The target was a bacterial glutaredoxin.

Target sequence: MAAQIKMYTRKWCGYCTAAERLLDSKGVSYENIDCTGDNKTRKWLVEVTHGRTTVPQIFINGRSIGGYDDLNAMDRRGELDKLLWDKGEARTTG

Starting binder: DRERLKRRARRVFREKLRRRGVDVDSPEMRRLIRRFFDHPEDGEEALAEALERHGVEPMVPFVKLYAAFRADENDPEAKREFEEALRRLARQ

Here is the predicted structure of the unmutated complex.
Amino acid sequence: MAAQIKMYTRKWCGYCTAAERLLDSKGVSYENIDCTGDNKTRKWLVEVTHGRTTVPQIFINGRSIGGYDDLNAMDRRGELDKLLWDKGEARTTG
Amino acid sequence: DRERLKRRARRVFREKLRRRGVDVDSPEMRRLIRRFFDHPEDGEEALAEALERHGVEPMVPFVKLYAAFRADENDPEAKREFEEALRRLARQ
Repeated sequence: MAAQIKMYTRKWCGYCTAAERLLDSKGVSYENIDCTGDNKTRKWLVEVTHGRTTVPQIFINGRSIGGYDDLNAMDRRGELDKLLWDKGEARTTG
Repeated sequence: DRERLKRRARRVFREKLRRRGVDVDSPEMRRLIRRFFDHPEDGEEALAEALERHGVEPMVPFVKLYAAFRADENDPEAKREFEEALRRLARQ
């Protein structure tokens, strides 16, 4: 089963573009949630991320990953692939 | 080299903003431009909003492409797109 991915973005966001390209390179689907002009959602993001004020903000299976730099660092450590493909995928016939 | 590309990006951007009637030497614009070009992730949103307020929204895509280039300098597509945008802006 594929991981559930949500990315909170805004219009005119170059770092969001970088995050999208990274996730696209993995062949995964993700939900893009545009927060442009949405102060309620931006305030909620600050609360649930414990102070992060920029976009993108990326959640994988409900876990706050952070922004692009955090996603990229996970990928460089080999940890992103594990998170993307291990969720809910119990070994079945194999 | 990369530092030369970044210096050229800032210089051309300021020049074309000035040509469009924006006072790039105002305290606000100096601060926003410096913050963006030094730390694009932190400065992109505020600079884009200021460009909209000054009536130069057509320059906002350049800001986005520079930030995307700075986010991942090893991405040849991001670099190519930014270099094209810089050449286009310089000709205007």

All structures and outcomes here were computed by comparing predicted interfaces, and none was measured.

In trial 1, the binder acquired E49M+A71P, and the predicted complex became far less stable than the starting one. Binder A71 had rested against target Y15 and Y68, while E49 had no lasting contact. The variant could not be placed reliably. Proline may have distorted the end of helix 4, though the two mutations were not tested separately.

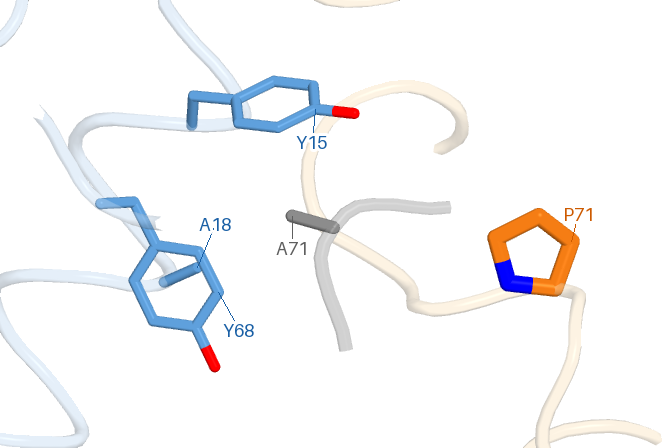
A71P overlaid on the earlier pose, with the old side chain gray, the new one orange and target Y15, A18 and Y68 blue. In every panel, a dashed line is a polar contact in that particular model; the text goes by what most predictions agree on, which may be fewer bonds.

The computed effect of P61L+A71Y on binding in trial 2 was strongly detrimental. Binder P61 had touched target W12, so both ends of the contact surface of helix 4 changed at once, and no dependable complex emerged. A ring at position 71 might have crowded the two target tyrosines.

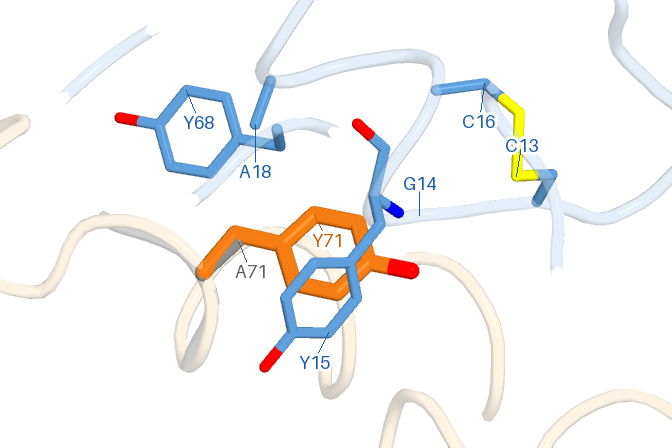
A71Y superimposed on the earlier pose, near target Y15, A18 and Y68.

Predicted binding after E44M+P61E+A71Y in trial 3 was far worse than that of the current lead, still the starting design. Binder E44 had lain against target C13 and hydrogen-bonded to the backbone of target G14, a role methionine fills poorly. With three mutations and an uncertain placement, the cause stayed open.

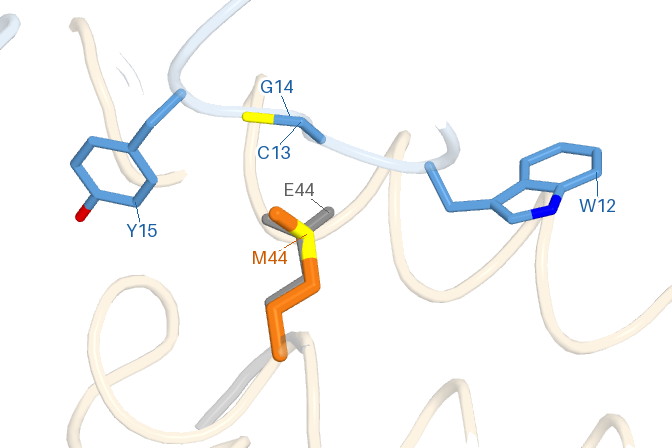
E44M laid onto the earlier pose, beside target W12, C13, G14 and Y15.

Trial 4 introduced V60A+P61R+A67G, and the modelled complex became more stable. Binder positions 60 and 61 both stayed against target W12. Binder A67 had leaned on target Y15, whereas glycine only grazed it and target G14. Elsewhere, binder E44 gained a hydrogen bond to the backbone of target Y15, and binder E57 gained a salt bridge to target K11 and a hydrogen bond to target W12. Smaller side chains may have let the helix settle more favorably, but no single mutation could be credited. All three were carried forward as the current lead.

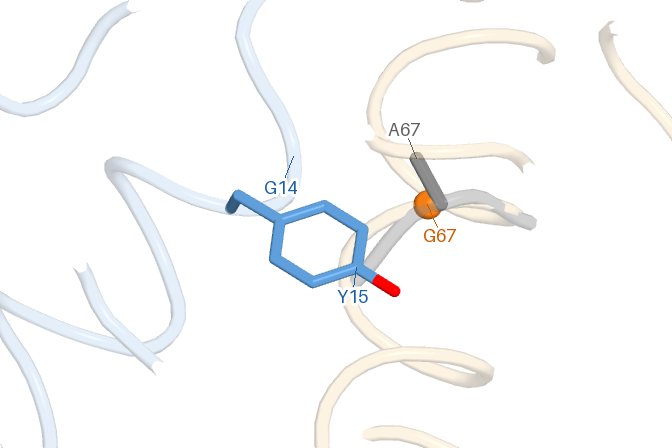
A67G next to target G14 and Y15.

In trial 5, A78K had a strongly detrimental effect on predicted binding. The alanine, in helix 5, had only brushed target R21, and the lysine variant found no convincing position on the target. A long, positive side chain so near an arginine probably brought repulsion, crowding or both.

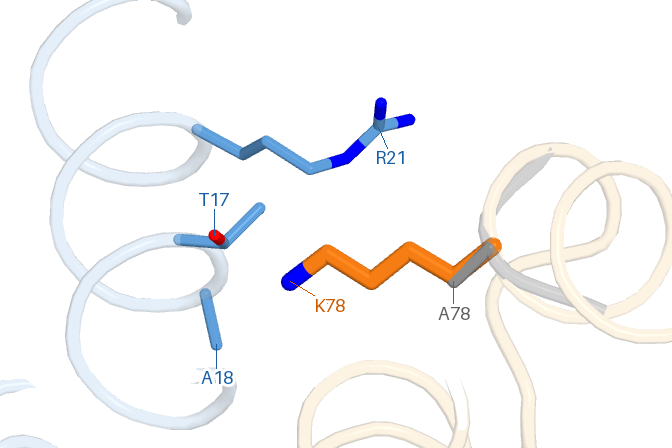
A78K overlaid on the earlier pose, with target T17, A18 and R21.

After K64Q in trial 6, computed binding was better than that of the current lead. Like the lysine, this glutamine in helix 4 lay against target W12 and C13, but it also hydrogen-bonded to target T17. A neutral amide is a good partner for a threonine hydroxyl, and adding that bond while keeping the packing likely explained the gain. K64Q was kept.

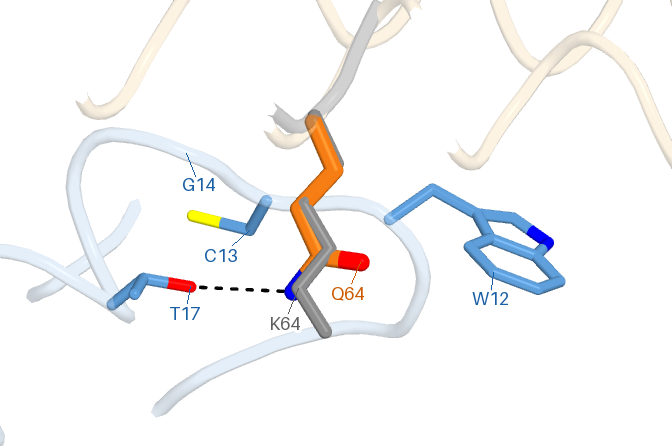
K64Q among target W12, C13, G14 and T17.

With Q64V in trial 7, the complex was predicted to be far less stable. Valine still touched target W12 and C13 but could not bond to T17. Binder E57 lost its bonds to target K11 and W12, and binder R61 came off that tryptophan, although binder P40 gained contact with target Y15. The short, branched side chain seemed to alter how the whole helix sat.

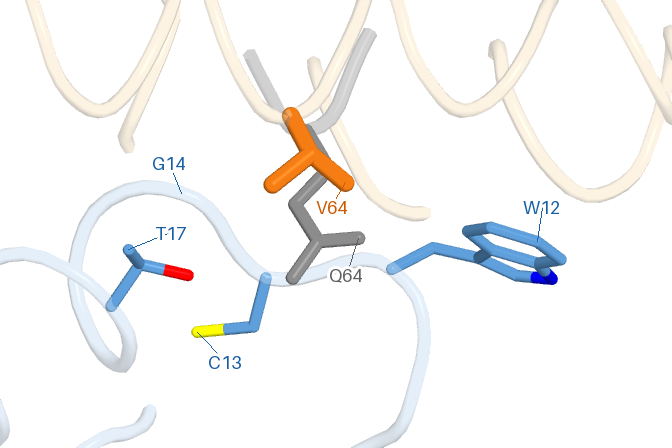
Q64V with target W12, C13, G14 and T17.

The modelled effect of P40L+Q64K in trial 8 was severely detrimental, leaving no trustworthy pose. Restoring lysine removed the amide that bonded to target T17, but the trial 4 design had docked with that same lysine. The only difference from that design was P40L, which suggested that leucine was poorly tolerated where the helix 3 proline had skimmed target Y15.

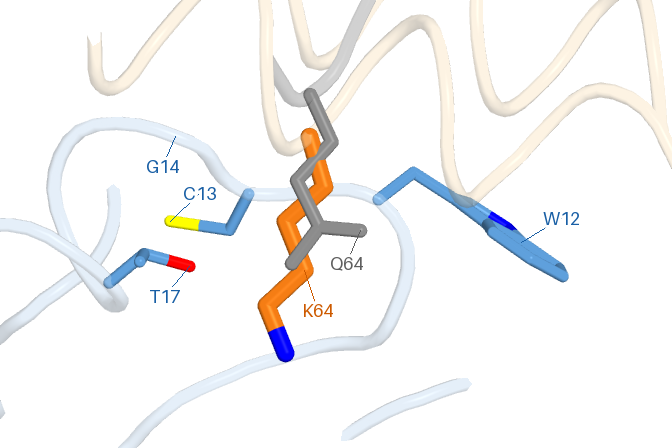
Q64K beside target W12, C13, G14 and T17.

Expected binding after E41T+R61V+Q64I in trial 9 fell far below that of the current lead. Binder E41 had contacted target Y15, close to the like charge of target D69, while binder R61 and Q64 had both covered target W12. The new contacts could not be established. All three replacements were beta-branched, a shape helices tend to disfavor, and isoleucine offered no bond to target T17, so several causes were plausible.

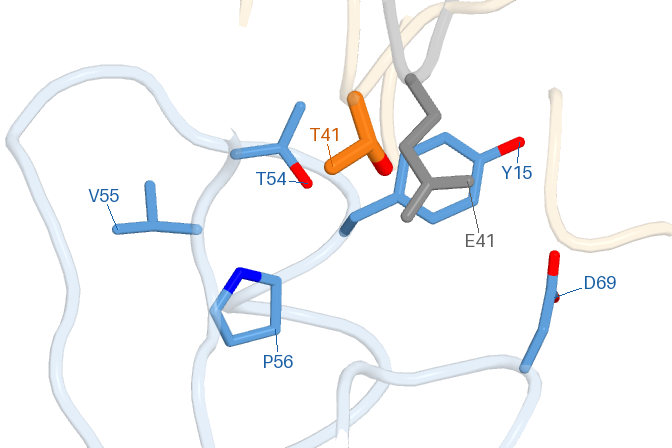
E41T placed on the earlier pose, near target Y15, T54 and D69.

When the binder took on E41H+Q64M+A68T in trial 10, the computed complex was less stable. Binder H41 touched target Y15 and T54. Binder T68 kept the alanine's contacts with target G14 and T17, reached A18 and hydrogen-bonded to the G14 backbone. However, binder M64 lacked the bond to target T17, and binder E44 lost its bond to the target Y15 backbone. Those losses may have outweighed the additions.

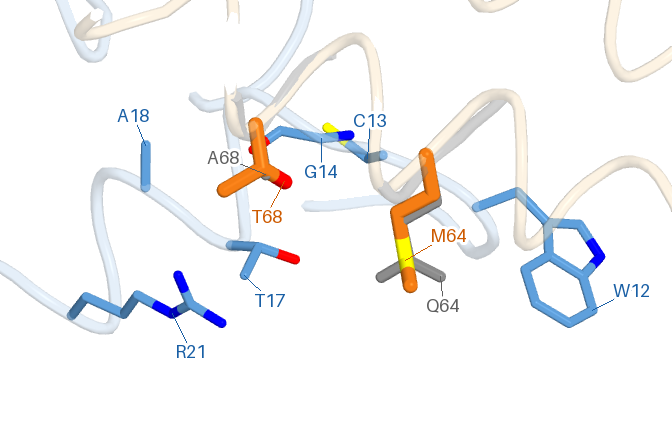
Q64M and A68T with target W12, C13, G14, T17 and A18.

In trial 11, the predicted effect of A48W was detrimental. Both alanine and tryptophan at this helix 3 position touched target W12. With the larger ring, binder P40 gained contact with target Y15, but binder E44 lost its bond to that residue's backbone, and binder E57 lost its bonds to target K11 and W12. The bulk presumably pushed these polar partners out of alignment.

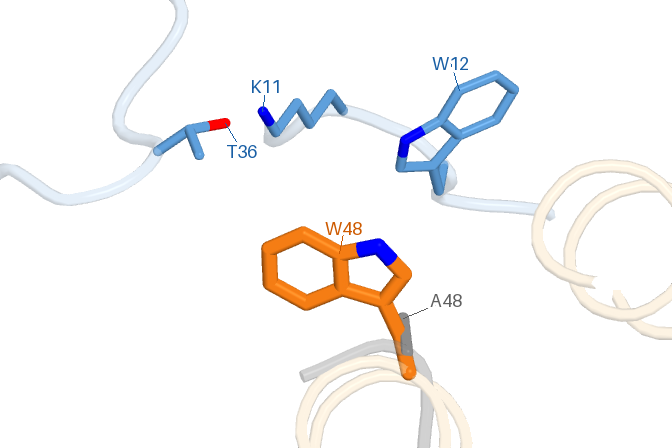
A48W near target K11, W12 and T36.

Modelled binding after E41R+R70F+A78E in trial 12 was far worse than that of the current lead. On paper the charges suited the target, since binder position 41 lay near target D69 and position 78 near target R21. Binder R70 had only grazed target Y15. The variant had no reliable placement, and the earlier contacts did not explain the result.

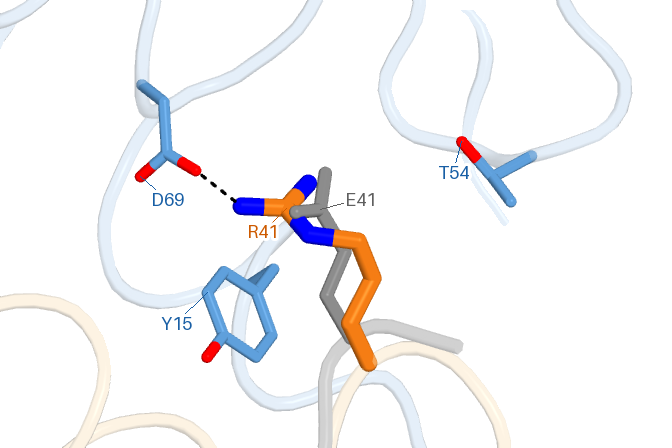
E41R with target Y15, T54 and D69.

Trial 13 gave the binder A60F+Q64Y+E77A, and the predicted complex was much less stable, with no settled geometry. Binder A60 and Q64 had both adjoined target W12, whereas binder E77 had no consistent partner. Two new rings may have overfilled the space around the tryptophan, and the amide that bonded to target T17 was gone too.

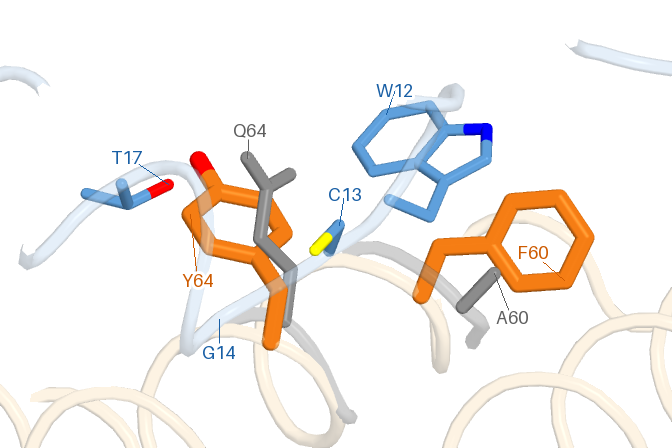
Q64Y and A60F beside target W12, C13, G14 and T17.

The computed effect of D1S+A68L in trial 14 was favorable. Binder L68, in helix 4, kept the alanine's contacts with target G14 and T17 and extended to A18, while binder P40 came to rest on target Y15. Position 1 had no steady contact before or after. Leucine covering a patch of small target residues was therefore the likelier cause, though it was not tested alone. Both mutations joined the current lead.

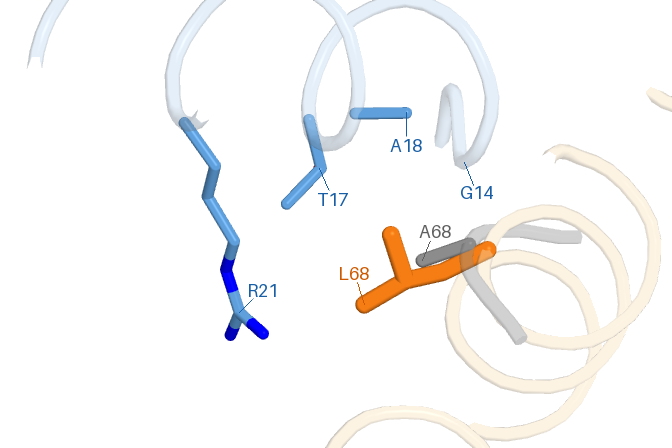
A68L with target G14, T17, A18 and R21.

After Q64M in trial 15, predicted binding was worse than that of the current lead. Methionine preserved the packing against target W12 and C13 but dropped the bond to T17, and binder E57 lost its hydrogen bond to target W12. Because methionine is close to glutamine in size, this suggested that the polar tip itself mattered.

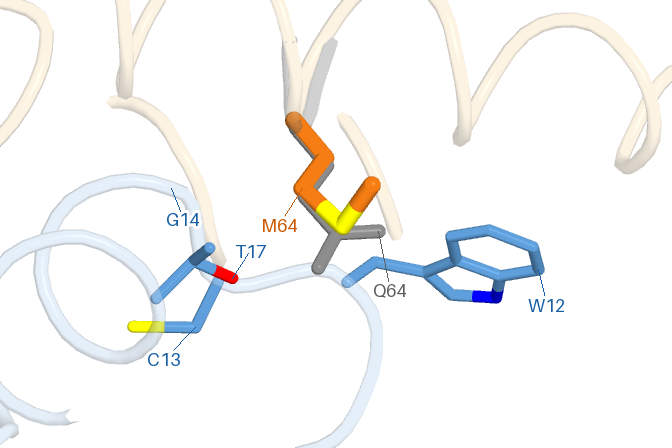
Q64M among target W12, C13, G14 and T17.

With E49I+A71Q in trial 16, the modelled complex became far less stable and could not be positioned with confidence. Binder E49 had made only glancing contact with target R10, while binder A71 had sat against target Y15 and Y68. As in the earlier trials at position 71, limited room was a plausible reason, but another mutation again came with it.

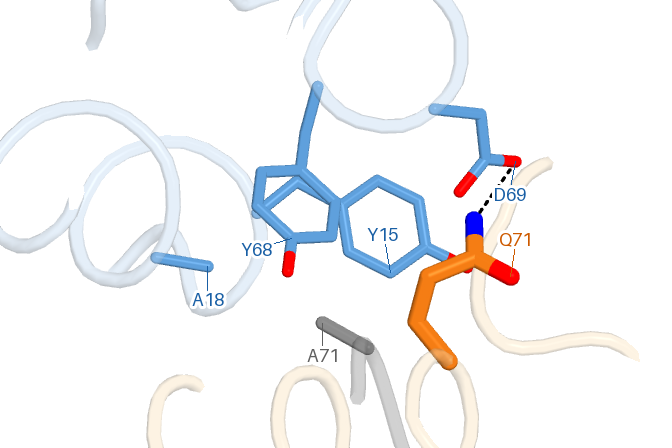
A71Q superimposed on the earlier pose, near target Y15, A18, Y68 and D69.

In trial 17, E45I+E52D had a detrimental effect on expected binding. Binder E45, in helix 3, had formed salt bridges with target R10 and R42, whereas isoleucine simply lay against target R10 and V55. Binder position 52 lost its faint contact with target K11. Binder E49 picked up a salt bridge to target R42 and binder E41 reached target T54, but binder P40 and D72 left target Y15 and Y68, respectively. The new contacts apparently did not make up for the lost ones.

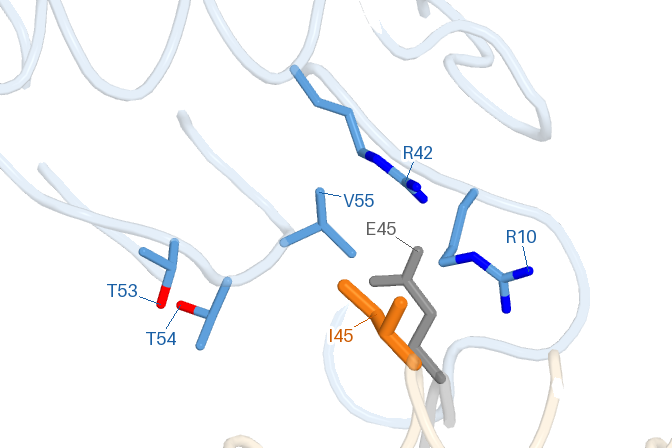
E45I with target R10, R42 and V55.

The best design overall came from trial 14. It carried D1S+V60A+P61R+K64Q+A67G+A68L, had a confidently modelled interface and was predicted to bind far better than the start.

Final binder: SRERLKRRARRVFREKLRRRGVDVDSPEMRRLIRRFFDHPEDGEEALAEALERHGVEPMARFVQLYGLFRADENDPEAKREFEEALRRLARQ

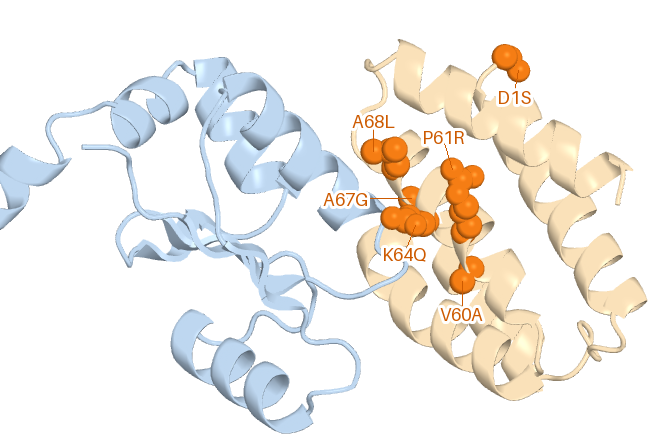
The whole final complex, with the target pale blue, the binder pale orange and side chains that differ from the start as orange spheres.

Taken together, the predictions favored a binder whose helix 4 fitted closely along the target from W12 to A18. The clearest preference was for glutamine at binder position 64, which combined packing on target W12 and C13 with a hydrogen bond to T17. Around it, they favored small residues at 60 and 67, arginine at 61 and leucine at 68, each introduced alongside other mutations. Alanine remained at 71, facing target Y15 and Y68, and every combination that replaced it fared far worse.

Acidic binder residues surrounded that core. E44 bonded to the backbone of target G14, E45 paired with target R10 and R42, E57 engaged target K11 and W12, D72 bonded to target Y68, and E81 paired with target R21. Binder P40 and E41 added packing against target Y15. The predictions argued against hydrophobic replacements at binder position 64, leucine at 40, lysine at 78 and extra aromatic bulk beside target W12, and they generally disfavored added packing that came at the cost of existing hydrogen bonds and salt bridges.